# A minibinder meets a DUF6036 nucleotidyltransferase

The target was a DUF6036 family nucleotidyltransferase from *Roseivirga pacifica*.

Target sequence: MNNLFNPDFIDFLTCFNRFGVKYILVGGYSVVLHGYPRTTGDMDLWTECSKENYGSIVRAFDCFDLPVFDMTEDNFLDTENLNVFRFGRPPVAIDLITKVTGLDFASAWNRKEVASFEGLSVNYLHLSDLKTTKLATGRPKDINDLQNLE

Starting binder: MKVIIEVEFKDEEDERAFYEFVEENEDFESPEQVLYDFLAERGLSAEDYLGYNFAYNREDFPDADF

Co-folded model of the target and the binder:
Amino acid sequence: MNNLFNPDFIDFLTCFNRFGVKYILVGGYSVVLHGYPRTTGDMDLWTECSKENYGSIVRAFDCFDLPVFDMTEDNFLDTENLNVFRFGRPPVAIDLITKVTGLDFASAWNRKEVASFEGLSVNYLHLSDLKTTKLATGRPKDINDLQNLE
Amino acid sequence: MKVIIEVEFKDEEDERAFYEFVEENEDFESPEQVLYDFLAERGLSAEDYLGYNFAYNREDFPDADF
């Protein structure tokens, strides 16, 4: 488990936790956390789309020393037009996502799982919600993930 | 379609060239591919930029692997 997350990802999530950002880990890392070991590159974080959470995110970005670029409050809240914000600082990329098809954030937040890695708490999708996202996207890799999840 | 493509290069000339490249290449598979194509054409690599942000609607790039 110590090698699951790149040290930069650990530092990033430490800052997110410090400032109380509401997030749920989705995508490939959530699949690995549910017991299907496969390679994954990006860290995908579903964040609550709210003014309050945006403020926490900005403070967390300052903590991590990562520019928000043009992820302004207005852009962050405009989920109909912009709902993925991908930040790259090689060799890592982090996606902040404000909309997940087939799920409601408040409900998913209440169901979320929490894992602990050397004192770091990580929020991730409940298995049923993860399966919902894989069925909704339906790409070959998503179907493969579904076949390997209980 | 609303897409934001923002890259901070180490060299201001590369940054300016990138902006022009993006304006000339309106038909792209994904925001990342635009950056990768630019780097390849100009003989640059990941060492030549400090960071980036791409913002978009996931439904506009359903085949992108994020």
């Amino acid at each position: 488990m110590n090698n699951l997350f790149n040290p930069d990802f650990i530092d990033f999530l430490t800052c997110f936790n410090r400032f109380g950002v509401k997030y749920i880990l989705v995508g490939g890392y959530s699949v690995v956390l549910h017991g299907y070991p496969r390679t994954t590159g990006d860290m995908d974080l579903w964040t609550e789309c709210s003014k309050e959470n945006y403020g926490s995110i900005v403070r967390a970005f300052d903590c991590f020393d990562l520019p928000v670029f043009d992820m302004t409050e207005d852009n962050f809240l405009d989920t109909e037009n912009l709902n993925v914000f991908r930040f790259g600082r090689p060799p890592v990329a982090i996606d902040l996502i404000t909309k997940v098809t087939g799920l409601d954030f408040a409900s998913a937040w209440n169901r979320k799982e929490v894992a602990s890695f050397e004192g770091l708490s990580v929020n991730y999708l409940h298995l049923s919600d993860l399966k919902t996202t894989k069925l909704a996207t339906g790409r070959p890799k998503d179907i493969n993930d579904l076949q390997n999840l209980e | 379609m609303k897409v934001i493509i923002e890259v901070e290069f180490k060299d201001e000339e590369d940054e300016r060239a990138f902006y022009e490249f993006v304006e000339e290449n309106e038909d792209f598979e994904s925001p990342e591919q635009v950056l990768y194509d630019f780097l390849a054409e100009r003989g640059l690599s990941a060492e030549d930029y400090l960071g980036y942000n791409f913002a978009y609607n996931r439904e506009d790039f359903p085949d992108a692997d994020f």

Every structure and effect described here was computed, so these are plausible predictions that no experiment has checked.

## The second strand and its flanking loops

My read on the first mutant, E8L/L50I/F54I/N57Q, was probably no real difference in affinity, and the starting design remained the parent. The binder's Leu8 rested on target Phe69, which Glu8 had only grazed, while Ile50 stayed peripheral. Ile54 kept a backbone hydrogen bond to target Arg86 but lost the packing there. Gln57 traded a hydrogen bond to target Asn83 for contact with Asn81. These gains and losses may have cancelled.

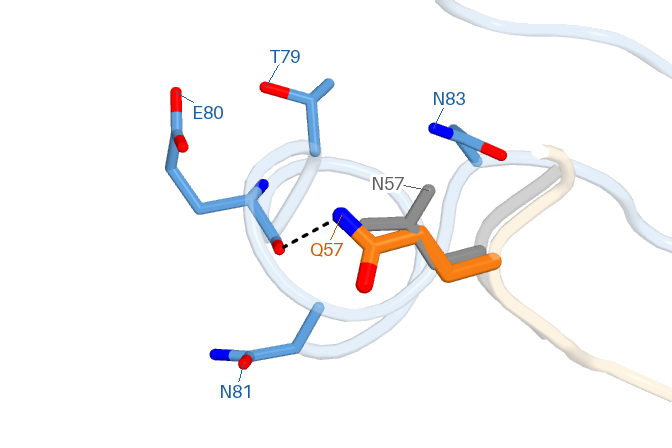
N57Q near target Glu80, Asn81 and Asn83, with the old side chain gray, the new one orange and target residues blue. The close-ups each come from a single predicted structure, whose polar contacts are dashed; the discussion ignores those that don't recur across predictions.

When the binder took on Y52D/A64V, its predicted engagement was severely impaired. The model could not place it reliably, leaving only the old contacts to reason from. Binder Tyr52 had lain across target Arg86, Phe87 and Gly88, a surface that a short, charged aspartate would cover poorly. Ala64 had bonded to target Arg139 through its backbone.

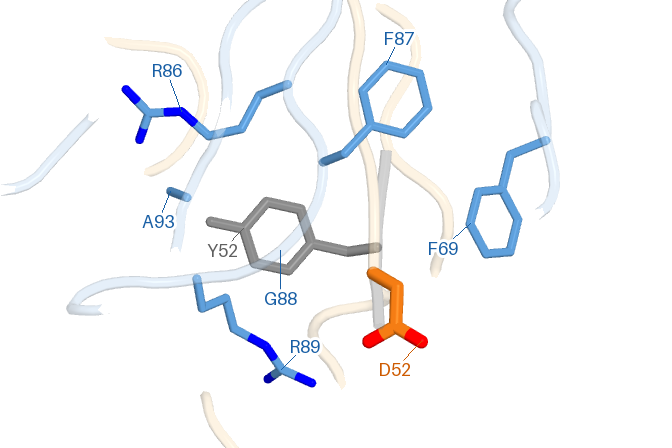
Y52D beside target Arg86, Phe87 and Gly88.

Upon E6Q/Y56E/N57R, the complex was predicted to form far less readily, with no dependable arrangement. Binder Tyr56 had paired its backbone with target Asn83 and Val84 while leaning on the valine. Glutamate may suit that greasy contact badly, but the hydrogen bonds from Glu6 to target Asp70 and from Asn57 to Glu80 and Asn83 were also at stake.

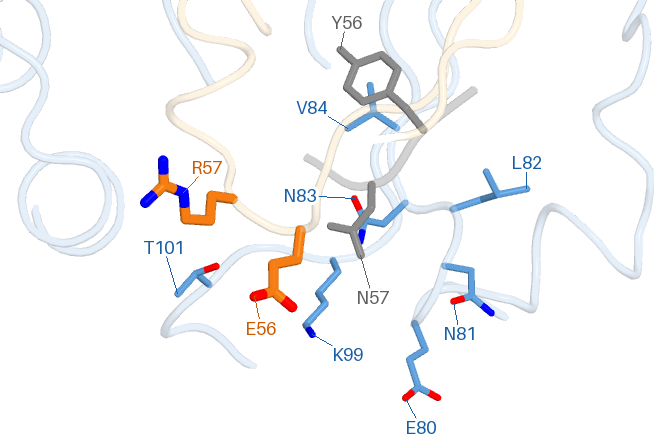
Y56E/N57R laid onto the parent's pose, near target Glu80, Asn83 and Val84.

Relative to the parent, Y52E/R58M probably bound much worse, and its position was uncertain. Binder Arg58 had held target Asn83 by a backbone bond, which methionine could also offer. That cast suspicion on a second acid replacing the Tyr52 ring, without isolating it.

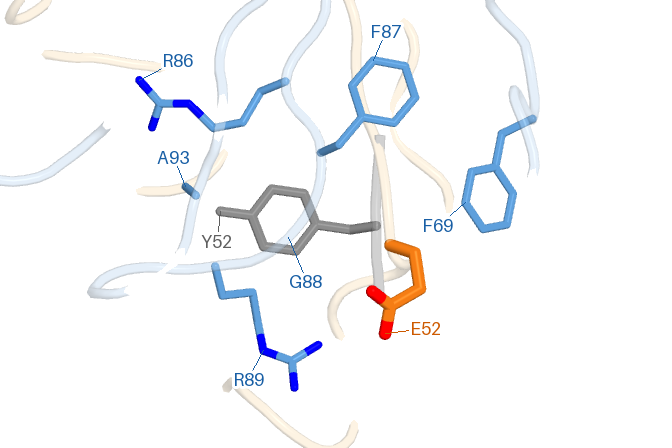
Y52E with target Arg86, Phe87 and Gly88.

## The Phe69 patch and the strand edge

With E6K/E32M/N53K/R58L, the binder appeared in the model to hold far less tightly and found no convincing placement. The mutations removed Glu32's salt bridge to target Arg86 and put lysine where Asn53 had nestled against target Phe69 and Phe87. Burying a charge among aromatic rings can be costly, though any of the four changes might have contributed.

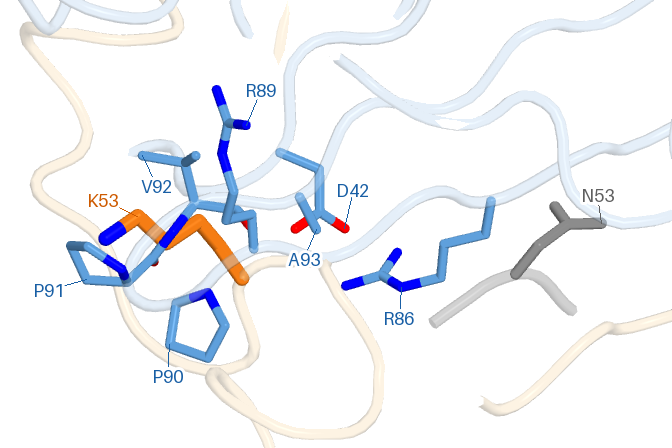
N53K laid onto the parent's pose, with target Arg86, Arg89 and Pro90.

Next came E6P/F66T, and its predicted consequence for complex formation was a large loss, again without a trustworthy structure. Binder Phe66 had only brushed target Asp44 and Asp95, whereas Glu6 had contacted Phe69 and Asp70. Proline lacks a backbone amide hydrogen and may have disrupted the binder's first strand.

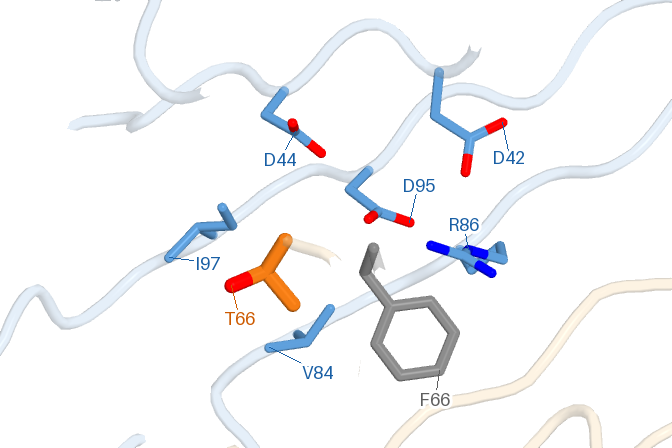
F66T near target Asp44 and Asp95.

My read on E32D/Y56Q/A64E was a probable steep loss in affinity, with the binding mode unresolved. A shorter acid at binder position 32 might have struggled to reach target Arg86, and glutamine offered Val84 no ring. Glu64 also added charge to an already acidic tail.

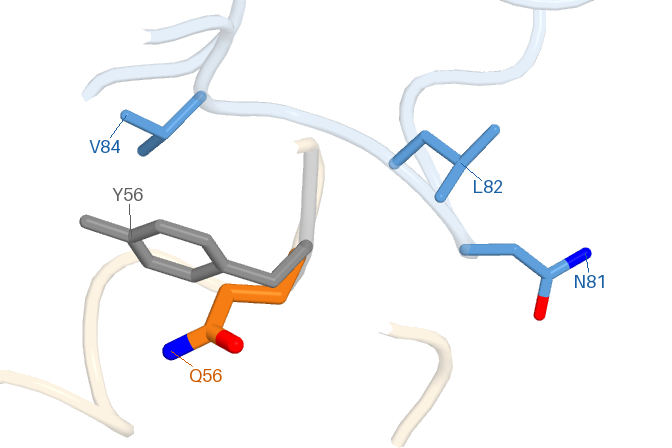
Y56Q beside target Asn81, Leu82 and Val84.

Given Y49V/Y52R/Y56K, the binder's engagement was likely to be badly impaired, and no credible complex emerged. Its three tyrosines had covered target Pro90, the Arg86–Gly88 stretch and Val84, respectively. Positive charges at 52 and 56 fared as poorly as negative ones had, hinting that the lost rings mattered more than the sign.

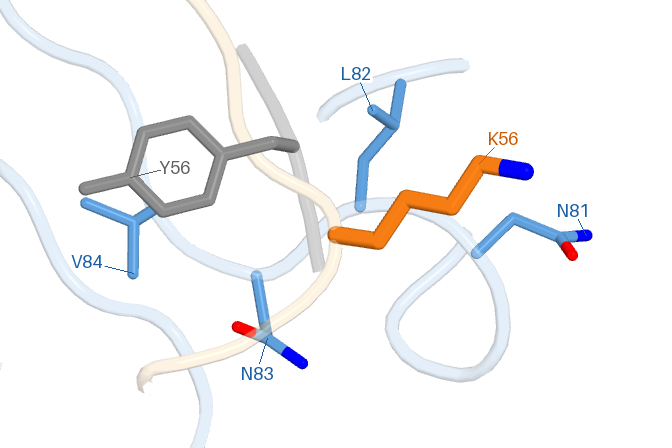
Y56K near target Asn83 and Val84.

Upon N53L/A64V, the modelled complex formed far more readily, and this mutant became the parent. Binder Leu53 gave up asparagine's hydrogen bond to the target Arg86 backbone but extended its contacts beyond Phe69 and Phe87 to Asp70, Met71 and Phe85. Leucine plausibly suited this largely hydrophobic patch. Val64 kept the backbone bond to target Arg139, and Asp65 gained a salt bridge to that arginine. Neither mutation was tested alone, although valine's presence here made Y52D the likelier problem in the second mutant.

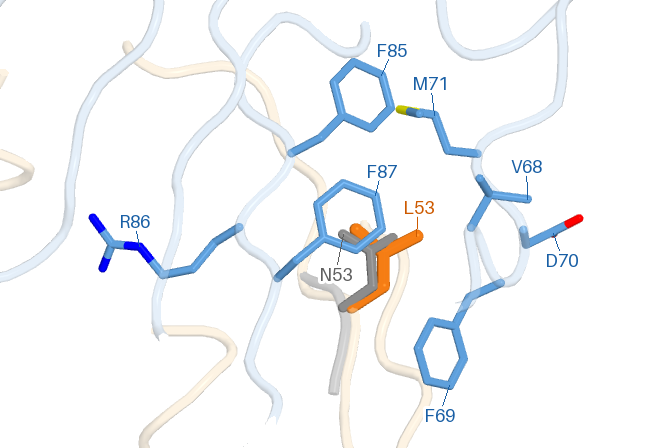
N53L among target Phe69, Met71, Phe85 and Phe87.

## The C-terminal tail and the first strand

Against this new parent, R58K/D63E/D65N/F66Q probably bound about the same and was not kept. Binder Asn65 lost the salt bridges to target Arg139 and Lys141, and Gln66 moved to Arg139 from the site around Val26 and Ile97. Glu63 made no lasting contact, while Lys58 added a hydrogen bond to the target Lys99 backbone. The tail seemed able to rearrange at little cost.

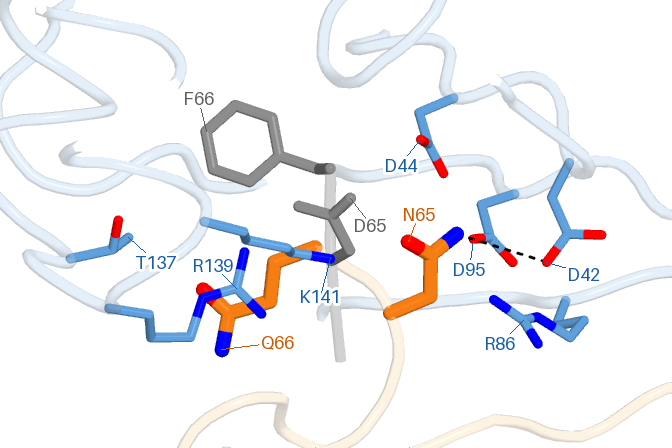
D65N/F66Q near target Asp44, Arg139 and Lys141.

With E6R/E32M/L53G/F66Y, the binder was predicted to hold about as tightly, so the parent stayed. Arg6 replaced a like-charge encounter with target Asp70 by a salt bridge. Met32 lay against target Arg86 without the old charge pairing, and Tyr66 retained contact with Ile97. Gly53 surrendered nearly all of leucine's packing. Either the other changes compensated, or leucine mattered less than its contacts suggested.

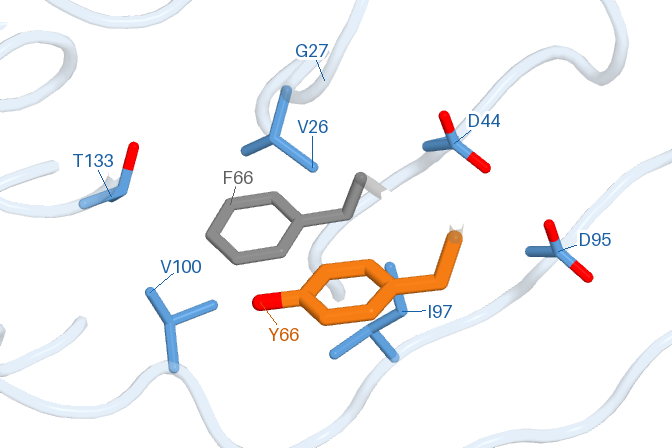
F66Y with target Val26, Asp44 and Ile97.

For V34L/L50K/R58F/F66I, the computed consequence for complex formation was a gain, and all four mutations were carried forward. Binder Phe58 kept the backbone bond to target Asn83 and settled against Asn83, Val84 and Lys99. It also removed a positive charge near target Arg139, which may have helped. Ile66 touched target Ile97, Lys50 remained marginal, and Leu34 made no persistent contact.

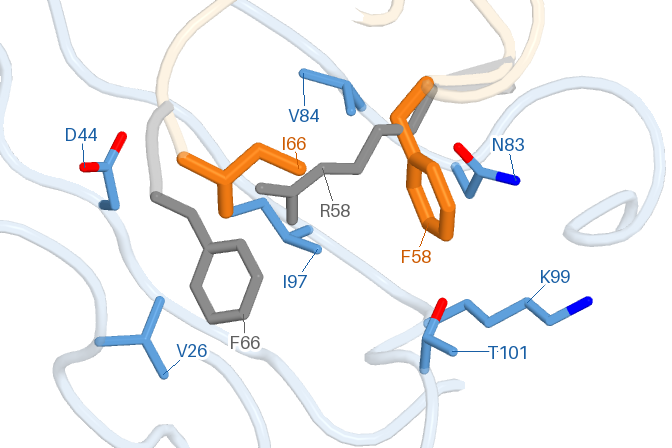
R58F/F66I near target Val84, Ile97 and Lys99.

My read on E6V/E8K/E32M was a probable further gain in affinity, making it the next parent. Binder Val6 still sat against target Phe69 and Asp70, losing a hydrogen bond but also the repulsion from the aspartate. Lys8 kept contact with Phe69, and Met32 with Arg86, minus the salt bridge. Shedding acids near Asp70 was a plausible benefit, though the mutations were not separated.

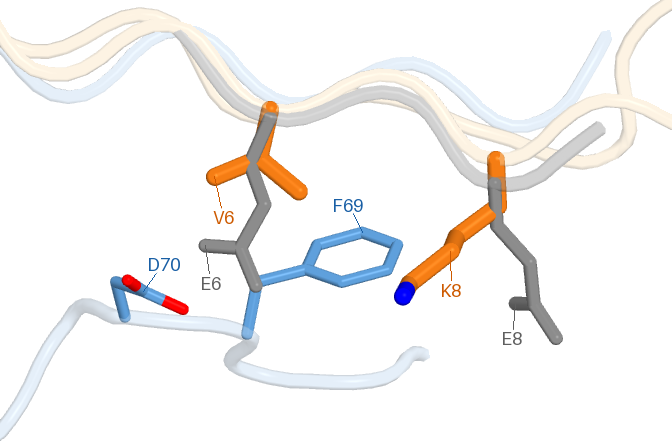
E6V/E8K beside target Phe69 and Asp70.

## Side chains along both strands

Once the binder took on I4T/F58N, its predicted engagement was impaired, and the mutant was dropped. Ile4 had fitted against target Asp70, Asn75 and Leu82, but threonine scarcely reached them, and nearby Lys2 lost its hydrogen bond to Asn75. Asn58 preserved the contacts with target Asn83 and Val84 but not Thr137. Both smaller, polar side chains seemed to leave surface uncovered.

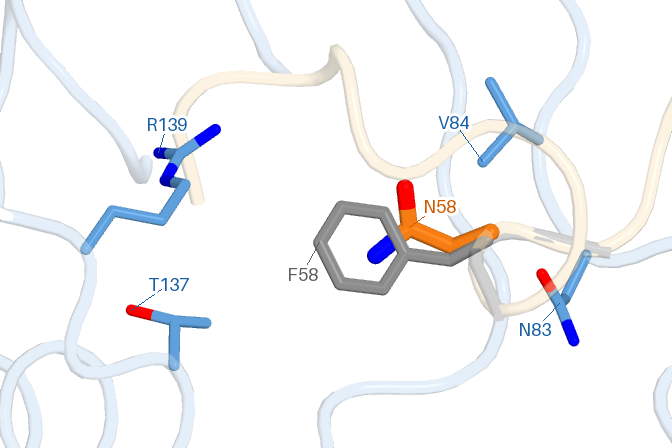
F58N with target Asn83, Val84 and Thr137.

Upon Y52F/F54I/P62I/D63Y, the complex was expected to form less readily, and the parent stood. Binder Phe52 reproduced tyrosine's contacts, and Ile54 retained the strand pairing. The tail changed more: Ile62 lost proline's backbone bond to target Arg139, and Tyr63 exchanged a salt bridge with Arg86 for packing against Arg139. Those losses, along with Phe58 leaving target Thr137, might explain the decline.

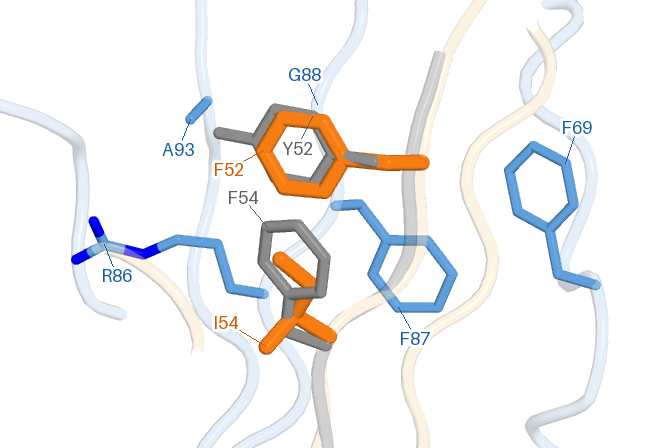
Y52F/F54I near target Arg86, Phe87 and Gly88.

Relative to the parent, V6A/F54W/Y56H/N57R probably bound far worse and was discarded. Binder Ala6 no longer touched target Asp70, and Arg57 lost a backbone bond to Asn81. Tyr52 also slipped off target Arg86, and Val64 off Asp95. Yet His56 kept tyrosine's contacts and Trp54 added packing on Arg86, so the contacts did not fully explain so large a drop.

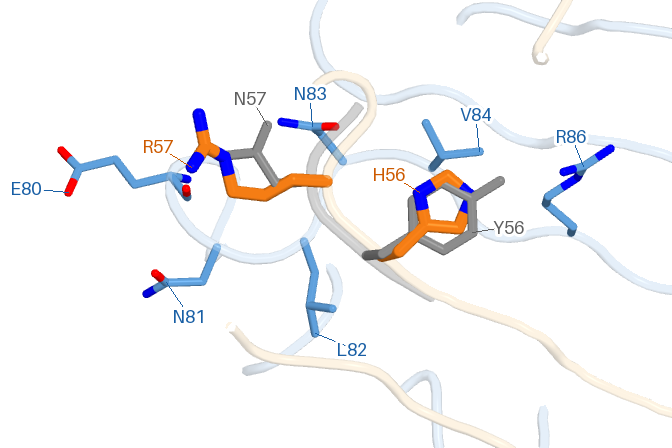
Y56H/N57R along target Glu80, Asn81, Val84 and Arg86.

## The interface as a whole

The best design came from the thirteenth mutant and carried E6V/E8K/E32M/V34L/L50K/N53L/R58F/A64V/F66I. It was predicted to bind far better than the start, with a confidently modelled interface.

Final binder: MKVIIVVKFKDEEDERAFYEFVEENEDFESPMQLLYDFLAERGLSAEDYKGYLFAYNFEDFPDVDI

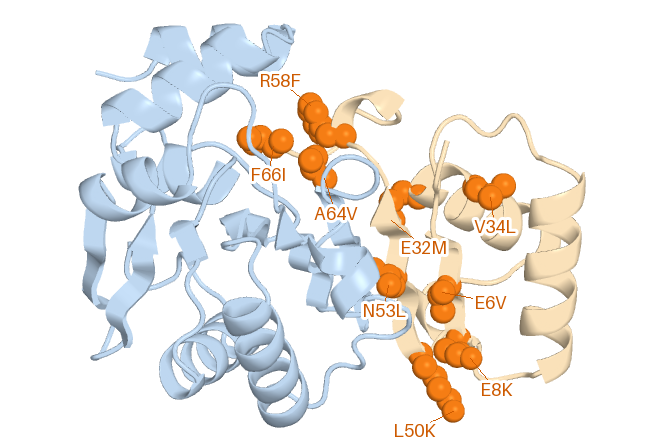
The final complex, with the target pale blue, the binder pale orange and the changed side chains as orange spheres.

The predictions favored a binder strand, residues 52 to 56, pairing its backbone with the target's Asn83–Gly88 edge. They favored an aromatic ring at binder position 52, over target Arg86 and Phe87, and tyrosine at 56, against Val84. Leucine at 53 filled the target's Phe69/Met71/Phe85/Phe87 patch, although glycine was tolerated alongside other changes. Beside it, the preferred designs had isoleucine at 4 and valine in place of an acid at 6, next to target Asp70.

Past the strand, the model favored keeping binder Asn57, with phenylalanine at 58 against target Val84 and Thr137, and valine at 64 against Val84 and Ile97. Pro62 and Asp63 tied the tail to target Arg139 and Arg86, while positions 65 and 66 were more forgiving.

The changes to avoid, on these predictions, were charges at binder positions 52, 53 and 56, any replacement of Tyr56, arginine at 57, proline in the first strand, and small polar residues at 4 and 58. Each was tried only alongside other mutations, so these warnings remained inferences.